The target is a DUF3037 domain-containing protein from Actinomycetota.

Target sequence: MRDVYEYAVIRVVPRVERGELINAGVVLYCQPRDYLCARVELDETRLHALDAHADVDGVRHALGAYELSCTTDAGPLGGEPLGSRFRWLTAPRSTIVQTGPVHAGLTADPGAELERLVARLVRSL

Starting antibody Fv, with the heavy (H:) and light (L:) chains each numbered sequentially: VH: QVQLVQSGAEVKKPGASVKVSCKASGYTFTRYWLHWVRQAPGQGLEWMGYIDPADGYAKYNEKFRGKATMTSDTSASTAYMELSSLRSDDTAVYYCARFEFDSNALAYWGQGTTVTVSS VL: DIVMTQSPSTLSASVGDRVTITCKASQDISNWLAWYQQKPGKAPKLLISDATSLQSGVPSRFSGSGSGTEFTLTISSLQPDDFATYFCQQAFKFRATFGQGTKLEIK

Structure prediction before any mutation:
């Protein structure tokens, strides 16, 4: 059985005014399966190619917050249902770490789908 | 460009109900939450709840559960708050405000709707 | 609930004065704090977000400081337009809670 899911790519935009970015993760929400998870992978070489002075530790911390926000009871998302967490995480922002647009798909296994999307959209060949 | 335009002032008798509207423009209505905040005469600001227009989820301040009902009409880009069984202590200005995900602050406010409940 | 306590409740000052308004949170809210100005008959106006970030169009005489549980709004040289009521708001949870307000009056 395949269920509808939504996802967004997590991006690093080291200089927001320039609009240049790298993909550094995926957040995926599957309401029928009560599933919300994010996976982040930062390529520091690509980040430094866009901005030699990037705060890599700050970027890693901000990216890690996406993974934690899917499950934590701490912080602004504590006590919120998964749908509200997903909408907050994927909302429009002008910060260095942000998501792209929300896309929809069908999957029988949202965990496997998340890994597939990370492999396809985040990792370079 | 972001604008929230609320319905006009209302004068009601105790026991009646009122429905305040908040029409949004200048942005994609379903991408942002709308908060409702009241201010009784001479008093501070009191959060009532928010609605997520994308799926209709509403979160209420427990004080207003059973008193307030928050809904939205995505085709009209309009949020609504209905107050039931009005009493004199429901007299207040009621504001809608857009939630800013960058800061979790409320940067865009409606002009407010005065609801007066008097016998 | 996160309780926000402002002090003072009322502040009398003259044009040109430097004033400070304090807001205390009942728990650590990091830098998730906003300040609003409200004039009679008007909706609140957001002045500062993230404890220190000045909103576009807000005069540079306004500044915010603090983190954790204690926050301060400072107006470095009062202007006639600054006589209003000021509210802090915790932005740590989606359930917003506001301080009780500080009314800044002309002396």
């Amino acid at each position: 059985m395949r269920d509808v899911y939504e996802y967004a790519v997590i991006r690093v935009v080291p200089r927001v005014e320039r609009g240049e970015l790298i993909n550094a993760g995926v957040v995926l929400y599957c309401q029928p399966r009560d599933y919300l998870c994010a996976r982040v992978e930062l390529d520091e070489t690509r980040l430094h190619a866009l901005d030699a002075h990037a705060d890599v530790d700050g970027v890693r911390h901000a990216l890690g917050a996406y993974e934690l926000s899917c499950t934590t009871d701490a912080g602004p998302l504590g006590g919120e249902p998964l749908g509200s967490r997903f909408r907050w995480l994927t909302a429009p922002r002008s910060t260095i770490v942000q998501t792209g647009p929300v896309h929809a798909g069908l999957t029988a296994d949202p965990g496997a789908e998340l890994e597939r999307l990370v492999a396809r959209l985040v990792r370079s060949l | 460009q972001v604008q929230l335009v609320q319905s006009g002032a209302e004068v009601k008798k105790p026991g009646a109900s009122v429905k305040v509207s908040c029409k949004a423009s200048g942005y994609t209505f379903t991408r942002y939450w709308l908060h409702w905040v009241r201010q009784a005469p001479g008093q501070g600001l009191e959060w009532m709840g928010y609605i997520d227009p994308a799926d209709g989820y509403a979160k209420y301040n427990e004080k207003f559960r059973g008193k307030a009902t928050m809904t939205s009409d995505t085709s009209a880009s309009t949020a609504y708050m209905e107050l039931s069984s009005l009493r004199s202590d429901d007299t207040a200005v009621y504001y809608c405000a857009r939630f800013e995900f960058d800061s979790n602050a409320l940067a865009y406010w409606g002009q407010g709707t005065t609801v007066t409940v008097s016998s | 609930d996160i309780v926000m306590t402002q002090s003072p409740s009322t502040l009398s000052a003259s044009v040109g004065d430097r004033v400070t308004i304090t807001c205390k949170a009942s728990q650590d809210i990091s830098n998730w704090l906003a300040w609003y100005q409200q004039k009679p008959g008007k909706a609140p106006k957001l002045l500062i977000s993230d404890a220190t970030s000045l909103q576009s169009g807000v005069p540079s005489r306004f500044s915010g400081s603090g983190s954790g549980t204690e926050f301060t709004l400072t107006i470095s040289s009062l202007q006639p337009d600054d006589f209003a009521t000021y509210f802090c708001q915790q932005a740590f949870k989606f359930r917003a809670t506001f301080g009780q307000g500080t009314k800044l009056e002309i002396k």

All structures and binding outcomes described here are computed predictions, and none has been measured in an experiment.

Q: What does H:Phe101Ile/L:Phe94Ser, in CDR-H3 and CDR-L3, do to the starting design?

A: It is predicted to weaken binding. H:Phe101 rests against the target's Trp88 and Ala91 and hydrogen-bonds through its backbone to Arg93, while L:Phe94 meets Leu77, Glu80 and Trp88. The variant cannot be placed reliably on the target. Removing aromatic rings from around Trp88 is a plausible cause, though the two changes cannot be separated here. The starting design remains the incumbent, the best so far.

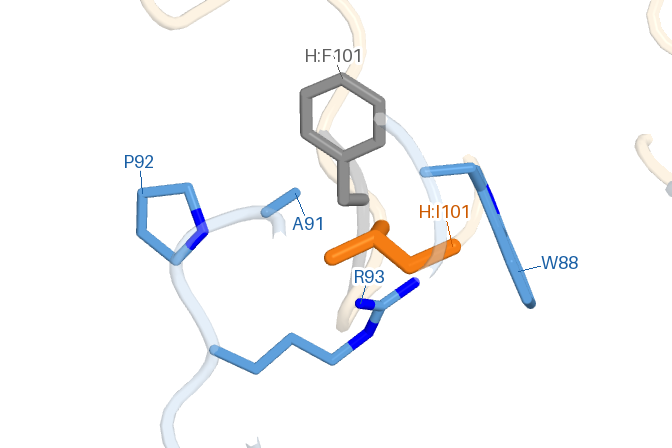
H:Phe101Ile laid onto the incumbent's pose, with the old side chain gray, the new one orange, and target Trp88, Ala91, Pro92 and Arg93 blue. In every panel, a dashed line is a polar contact in that particular model; a bond that most other predictions lack is treated as absent in the text.

Q: How does L:Arg95Leu, in CDR-L3, fare?

A: The change is expected to hurt. L:Arg95 has no consistent contact with the target, yet with leucine the binding mode becomes uncertain. The contacts do not explain this, although the arginine may help shape its own loop.

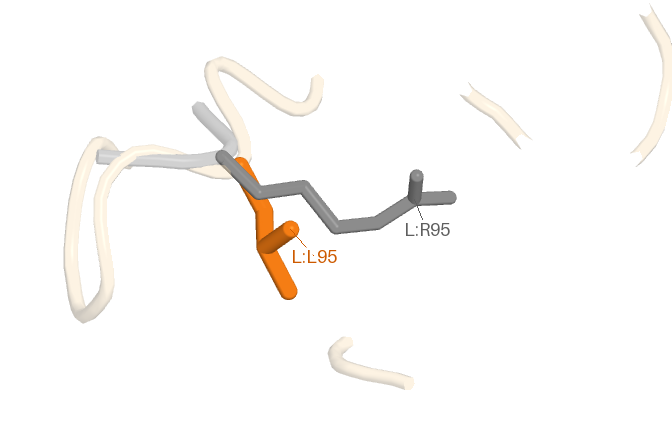
L:Arg95Leu, with no target residue near enough to be drawn.

Q: What comes of H:Asp102Val/L:Phe92Gln, in CDR-H3 and CDR-L3?

A: The pair is predicted to be deleterious. In the incumbent, H:Asp102 only grazes target Pro92 and Arg93, and L:Phe92 lies against Gly75. The variant has no dependable placement. Losing a negative charge near an arginine could matter, as could losing a flat ring over a glycine.

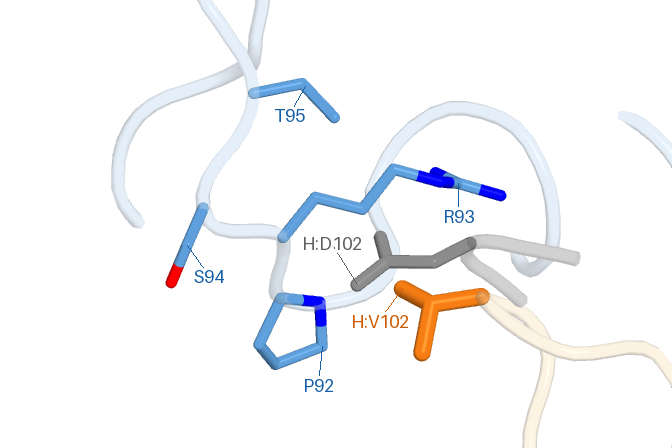
H:Asp102Val beside target Pro92, Arg93, Ser94 and Thr95.

Q: What happens with H:Phe101Ile alone?

A: The modelled interface deteriorates. Even with L:Phe94 intact, this change leaves the complex poorly defined. Isoleucine is hydrophobic, but its shorter, branched side chain probably cannot replace the broad ring that phenylalanine presents to target Trp88 and Ala91.

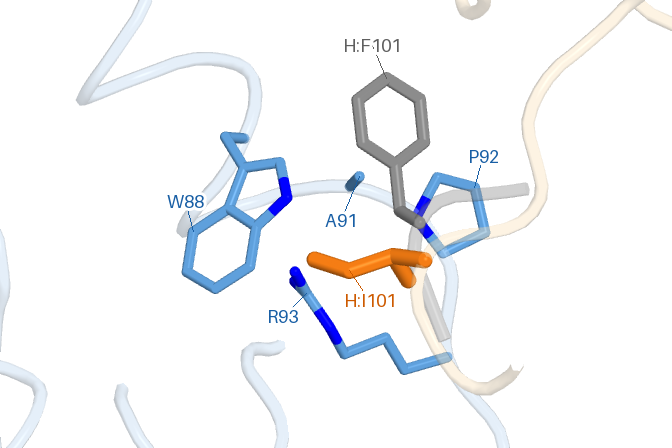
H:Phe101Ile overlaid on the incumbent's pose, with target Trp88, Ala91, Pro92 and Arg93.

Q: What is the effect of L:Phe92Leu?

A: It is predicted to be neutral, and the incumbent stays. Leucine keeps the contact with target Gly75 and also reaches Pro76, while elsewhere H:Trp33 loses its contact with Ser84. The gain and loss may offset each other. In this background, an aliphatic side chain appears to serve about as well as phenylalanine.

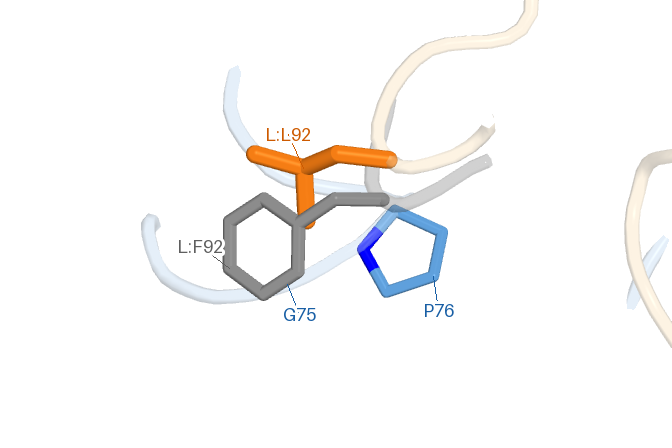
L:Phe92Leu next to target Gly75 and Pro76.

Q: How does H:Asp52Glu/H:Phe101Thr, in CDR-H2 and CDR-H3, compare with the incumbent?

A: Weaker binding is predicted. H:Asp52 forms a salt bridge with target Arg87, and glutamate preserves the charge, whereas threonine removes the ring beside Trp88. The new contacts are too uncertain to read. The isoleucine result casts suspicion on H:Phe101Thr, but this variant alone cannot assign the cause.

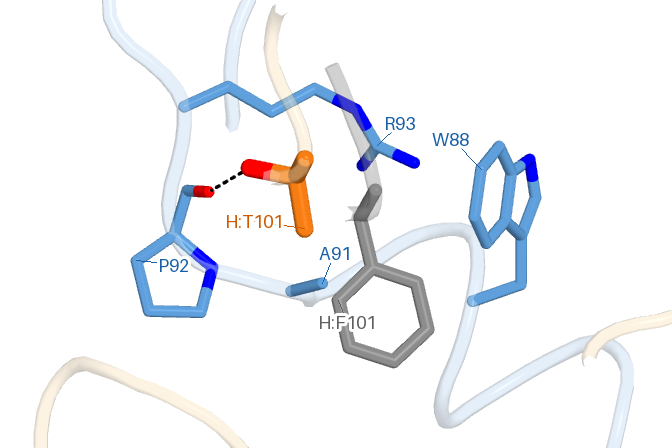
H:Phe101Thr among target Trp88, Ala91, Pro92 and Arg93.

Q: What about H:Phe99Asn, in CDR-H3?

A: This change is predicted to be deleterious. H:Phe99 only brushes target Trp88, but with a small polar residue in its place the antibody finds no well-defined position. So slight a contact hardly explains the result, and the ring may instead brace the surrounding antibody loops.

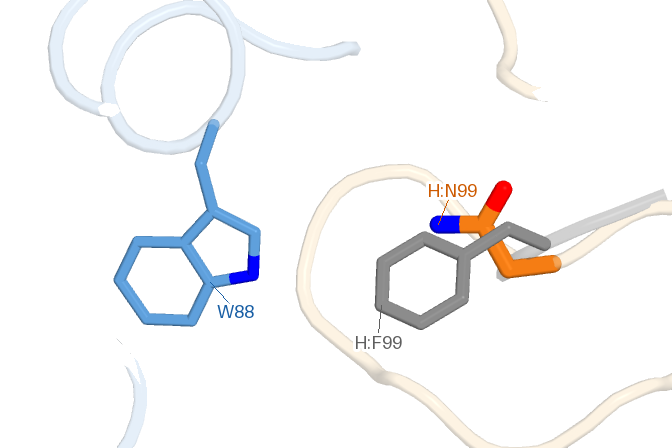
H:Phe99Asn laid onto the incumbent's pose near target Trp88.

Q: What does L:Lys93Leu do in CDR-L3?

A: It is expected to hurt. The lysine makes only glancing contact with target Gly75, Pro76 and Gly78, and the leucine variant yields no trustworthy arrangement. A glycine-rich loop tends to expose backbone carbonyls, which may suit lysine's charged amine better than a purely hydrocarbon side chain.

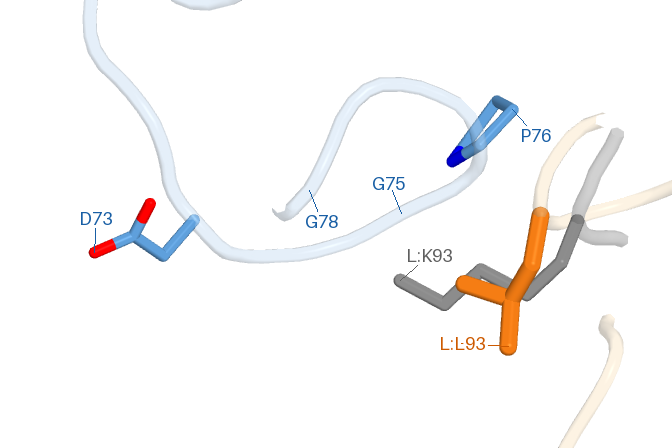
L:Lys93Leu overlaid on the incumbent's pose, with target Asp73, Gly75, Pro76 and Gly78.

Q: How does H:Asp52Glu fare on its own?

A: The modelled interface improves greatly, and this variant becomes the incumbent. Glutamate keeps the salt bridge to target Arg87, now also lies against that residue, and adds a hydrogen bond to Ser84. H:Trp33 loses its own contact with Ser84. The extra methylene probably gives the carboxylate the reach to engage both residues, which sit a helical turn apart. This also points to H:Phe101Thr as the liability in the earlier pair.

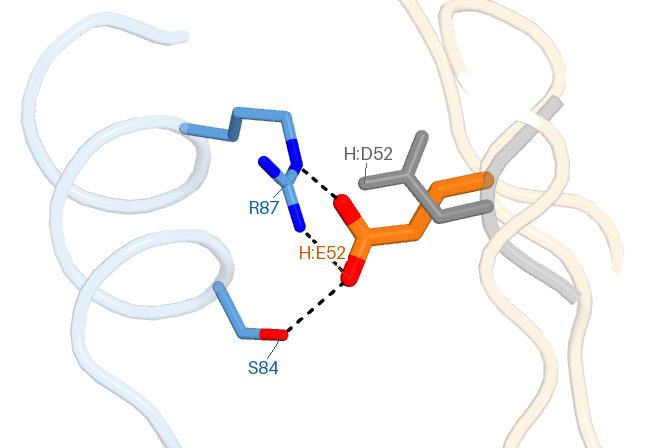
H:Asp52Glu with target Ser84 and Arg87.

Q: What follows from adding L:Ser30Glu/L:Phe92Trp, in CDR-L1 and CDR-L3?

A: The pair is predicted to strengthen binding, and both changes join H:Asp52Glu in the incumbent. L:Trp92 covers target Pro76 as well as Gly75, and L:Glu30 skims Pro76, where serine had no lasting contact. Nearby, L:Lys93 now meets Gly78 and L:Phe94 reaches Ser84. A broad indole is a plausible match for a glycine and proline surface, but the contribution of each change is unresolved.

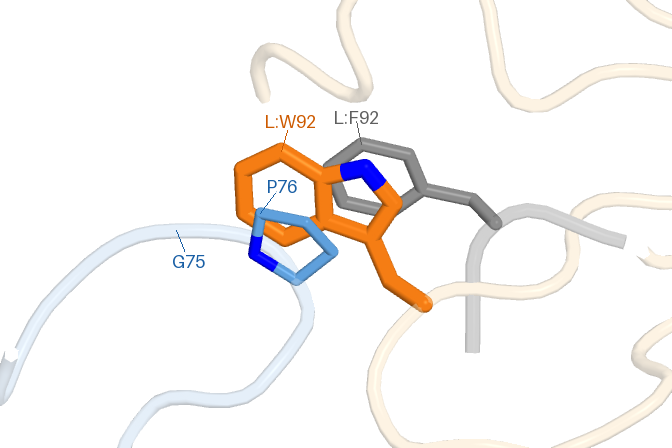
L:Phe92Trp beside target Gly75 and Pro76.

Q: What is the effect of H:Glu52Trp?

A: It is expected to hurt badly. Tryptophan still leans on target Arg87, but the salt bridge and the hydrogen bond to Ser84 are gone. Hydrogen bonds also disappear between H:Phe101 and Arg93, H:Asn104 and Trp88, and L:Lys93 and Gly75, although H:Asp102 gains contact with Ser94. Such scattered losses suggest that the bulky, uncharged ring shifts how the whole antibody sits.

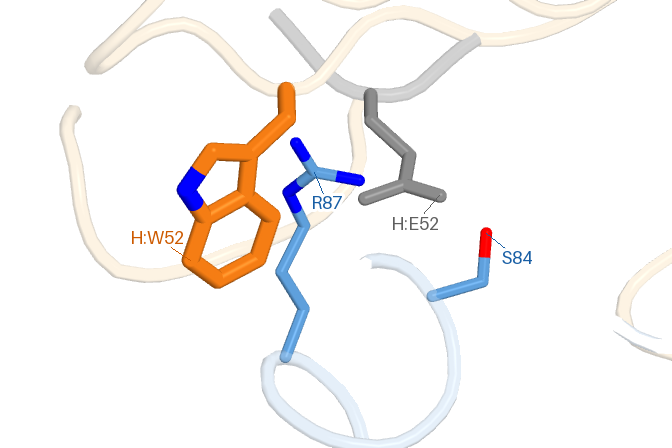
H:Glu52Trp with target Ser84 and Arg87.

Q: How does L:Trp92Leu compare with the incumbent?

A: The modelled interface deteriorates. Leucine holds on to target Gly75 but here misses Pro76. Its neighbour L:Lys93 loses a backbone hydrogen bond with Pro76 and its packing against Gly78, and H:Glu52 loses its hydrogen bond to Ser84. Since leucine roughly matched phenylalanine earlier, this suggests that tryptophan contributes to the gain from L:Ser30Glu/L:Phe92Trp.

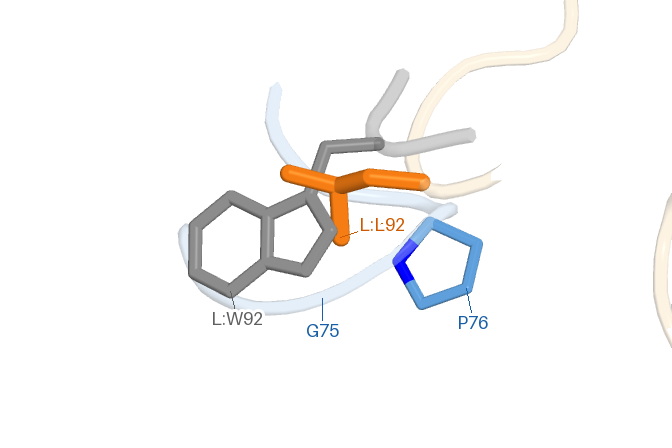
L:Trp92Leu next to target Gly75 and Pro76.

Q: What happens with H:Asp102Glu/L:Trp32Tyr, in CDR-H3 and CDR-L1?

A: Binding is predicted to weaken sharply. In the incumbent, H:Asp102 sits against target Arg93 and hydrogen-bonds to the backbone of Ser94, whereas glutamate touches Thr95 instead. L:Trp32 spans Pro76 and Trp88, but tyrosine reaches only Pro76. H:Phe101 also loses its packing against Arg93, and L:Lys93 trades its hydrogen bond to Gly75 for packing against Pro76. Either change could be responsible, since each preserves chemical class while altering reach.

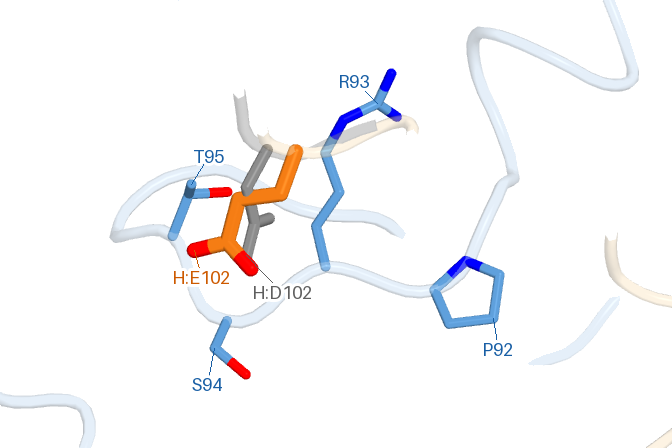
H:Asp102Glu alongside target Pro92, Arg93, Ser94 and Thr95.

Q: What about L:Trp92Tyr?

A: It is predicted to be deleterious, so tryptophan stays. Tyrosine touches the same target residues, Gly75 and Pro76, which leaves the difference unexplained by the contacts. The larger indole may simply cover this loop better than either tyrosine or leucine can.

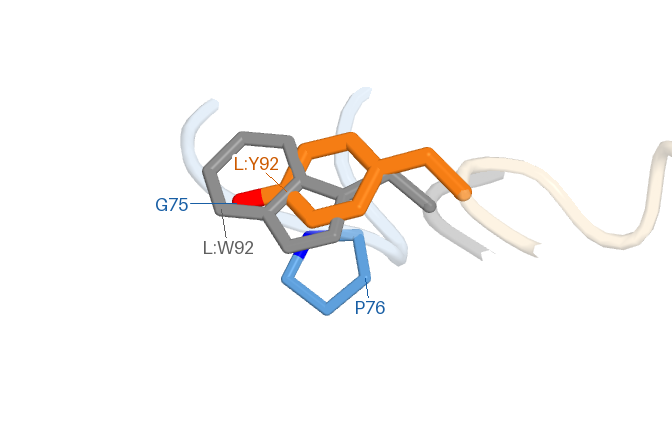
L:Trp92Tyr with target Gly75 and Pro76.

Q: What does H:Trp33Phe do in CDR-H1?

A: It is expected to help, and it is carried forward. The incumbent's tryptophan lies against target Trp88, while phenylalanine settles on Ser84. H:Arg31 gains a hydrogen bond to the backbone of Thr90, and H:Phe101 gains contact with Arg87 and a backbone hydrogen bond to Trp88. In exchange, H:Arg31 and H:Tyr32 come away from Pro92, and H:Phe101 gives up its packing against Arg93. The smaller ring may let the heavy chain fit more snugly against the target helix.

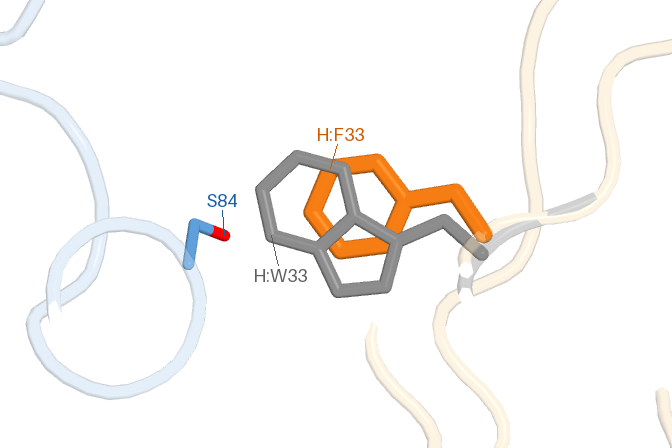
H:Trp33Phe near target Ser84, with the previous binder laid onto the new pose.

The best design overall carries H:Trp33Phe/H:Asp52Glu/L:Ser30Glu/L:Phe92Trp. Its interface is modelled with confidence, and it is predicted to bind far better than the starting design.

Final sequence: VH: QVQLVQSGAEVKKPGASVKVSCKASGYTFTRYFLHWVRQAPGQGLEWMGYIEPADGYAKYNEKFRGKATMTSDTSASTAYMELSSLRSDDTAVYYCARFEFDSNALAYWGQGTTVTVSS VL: DIVMTQSPSTLSASVGDRVTITCKASQDIENWLAWYQQKPGKAPKLLISDATSLQSGVPSRFSGSGSGTEFTLTISSLQPDDFATYFCQQAWKFRATFGQGTKLEIK

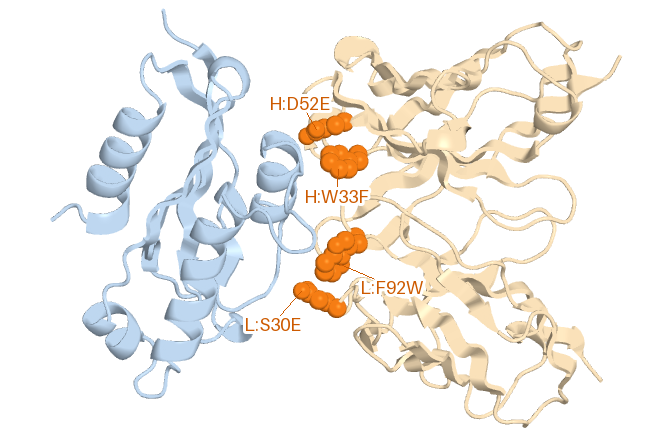
The whole final complex, with the target pale blue, the binder pale orange and the side chains that differ from the start as orange spheres.

Along the target helix bearing Ser84, Arg87 and Trp88, the predictions favor acids facing the arginine and aromatic rings around the tryptophan. Glutamate suits H:52 better than aspartate or tryptophan, reaching both Ser84 and Arg87, and H:Asp55 also pairs with Arg87 while hydrogen-bonding to target Tyr29. H:Phe101, L:Trp32 and L:Phe94 surround Trp88, and H:Asn104 hydrogen-bonds to it, though of these only H:Phe101 is tested alone. Beside Ser84, phenylalanine is preferred to tryptophan at H:33.

On the target loop from Gly75 to Pro81, the predictions favor tryptophan at L:92 over Gly75 and Pro76, and lysine at L:93 for hydrogen bonds to the backbone. The untested H:Lys59 and H:Tyr57 complete this side by pairing with Glu80 and resting on Pro81, respectively.

The predictions disfavor a bulky neutral ring at H:52, smaller non-aromatic replacements at H:99 or H:101, leucine at L:93 or L:95, and the seemingly conservative pair H:Asp102Glu/L:Trp32Tyr. They also favor keeping H:Phe99 and L:Arg95, whose lack of firm target contact does not make them free to change.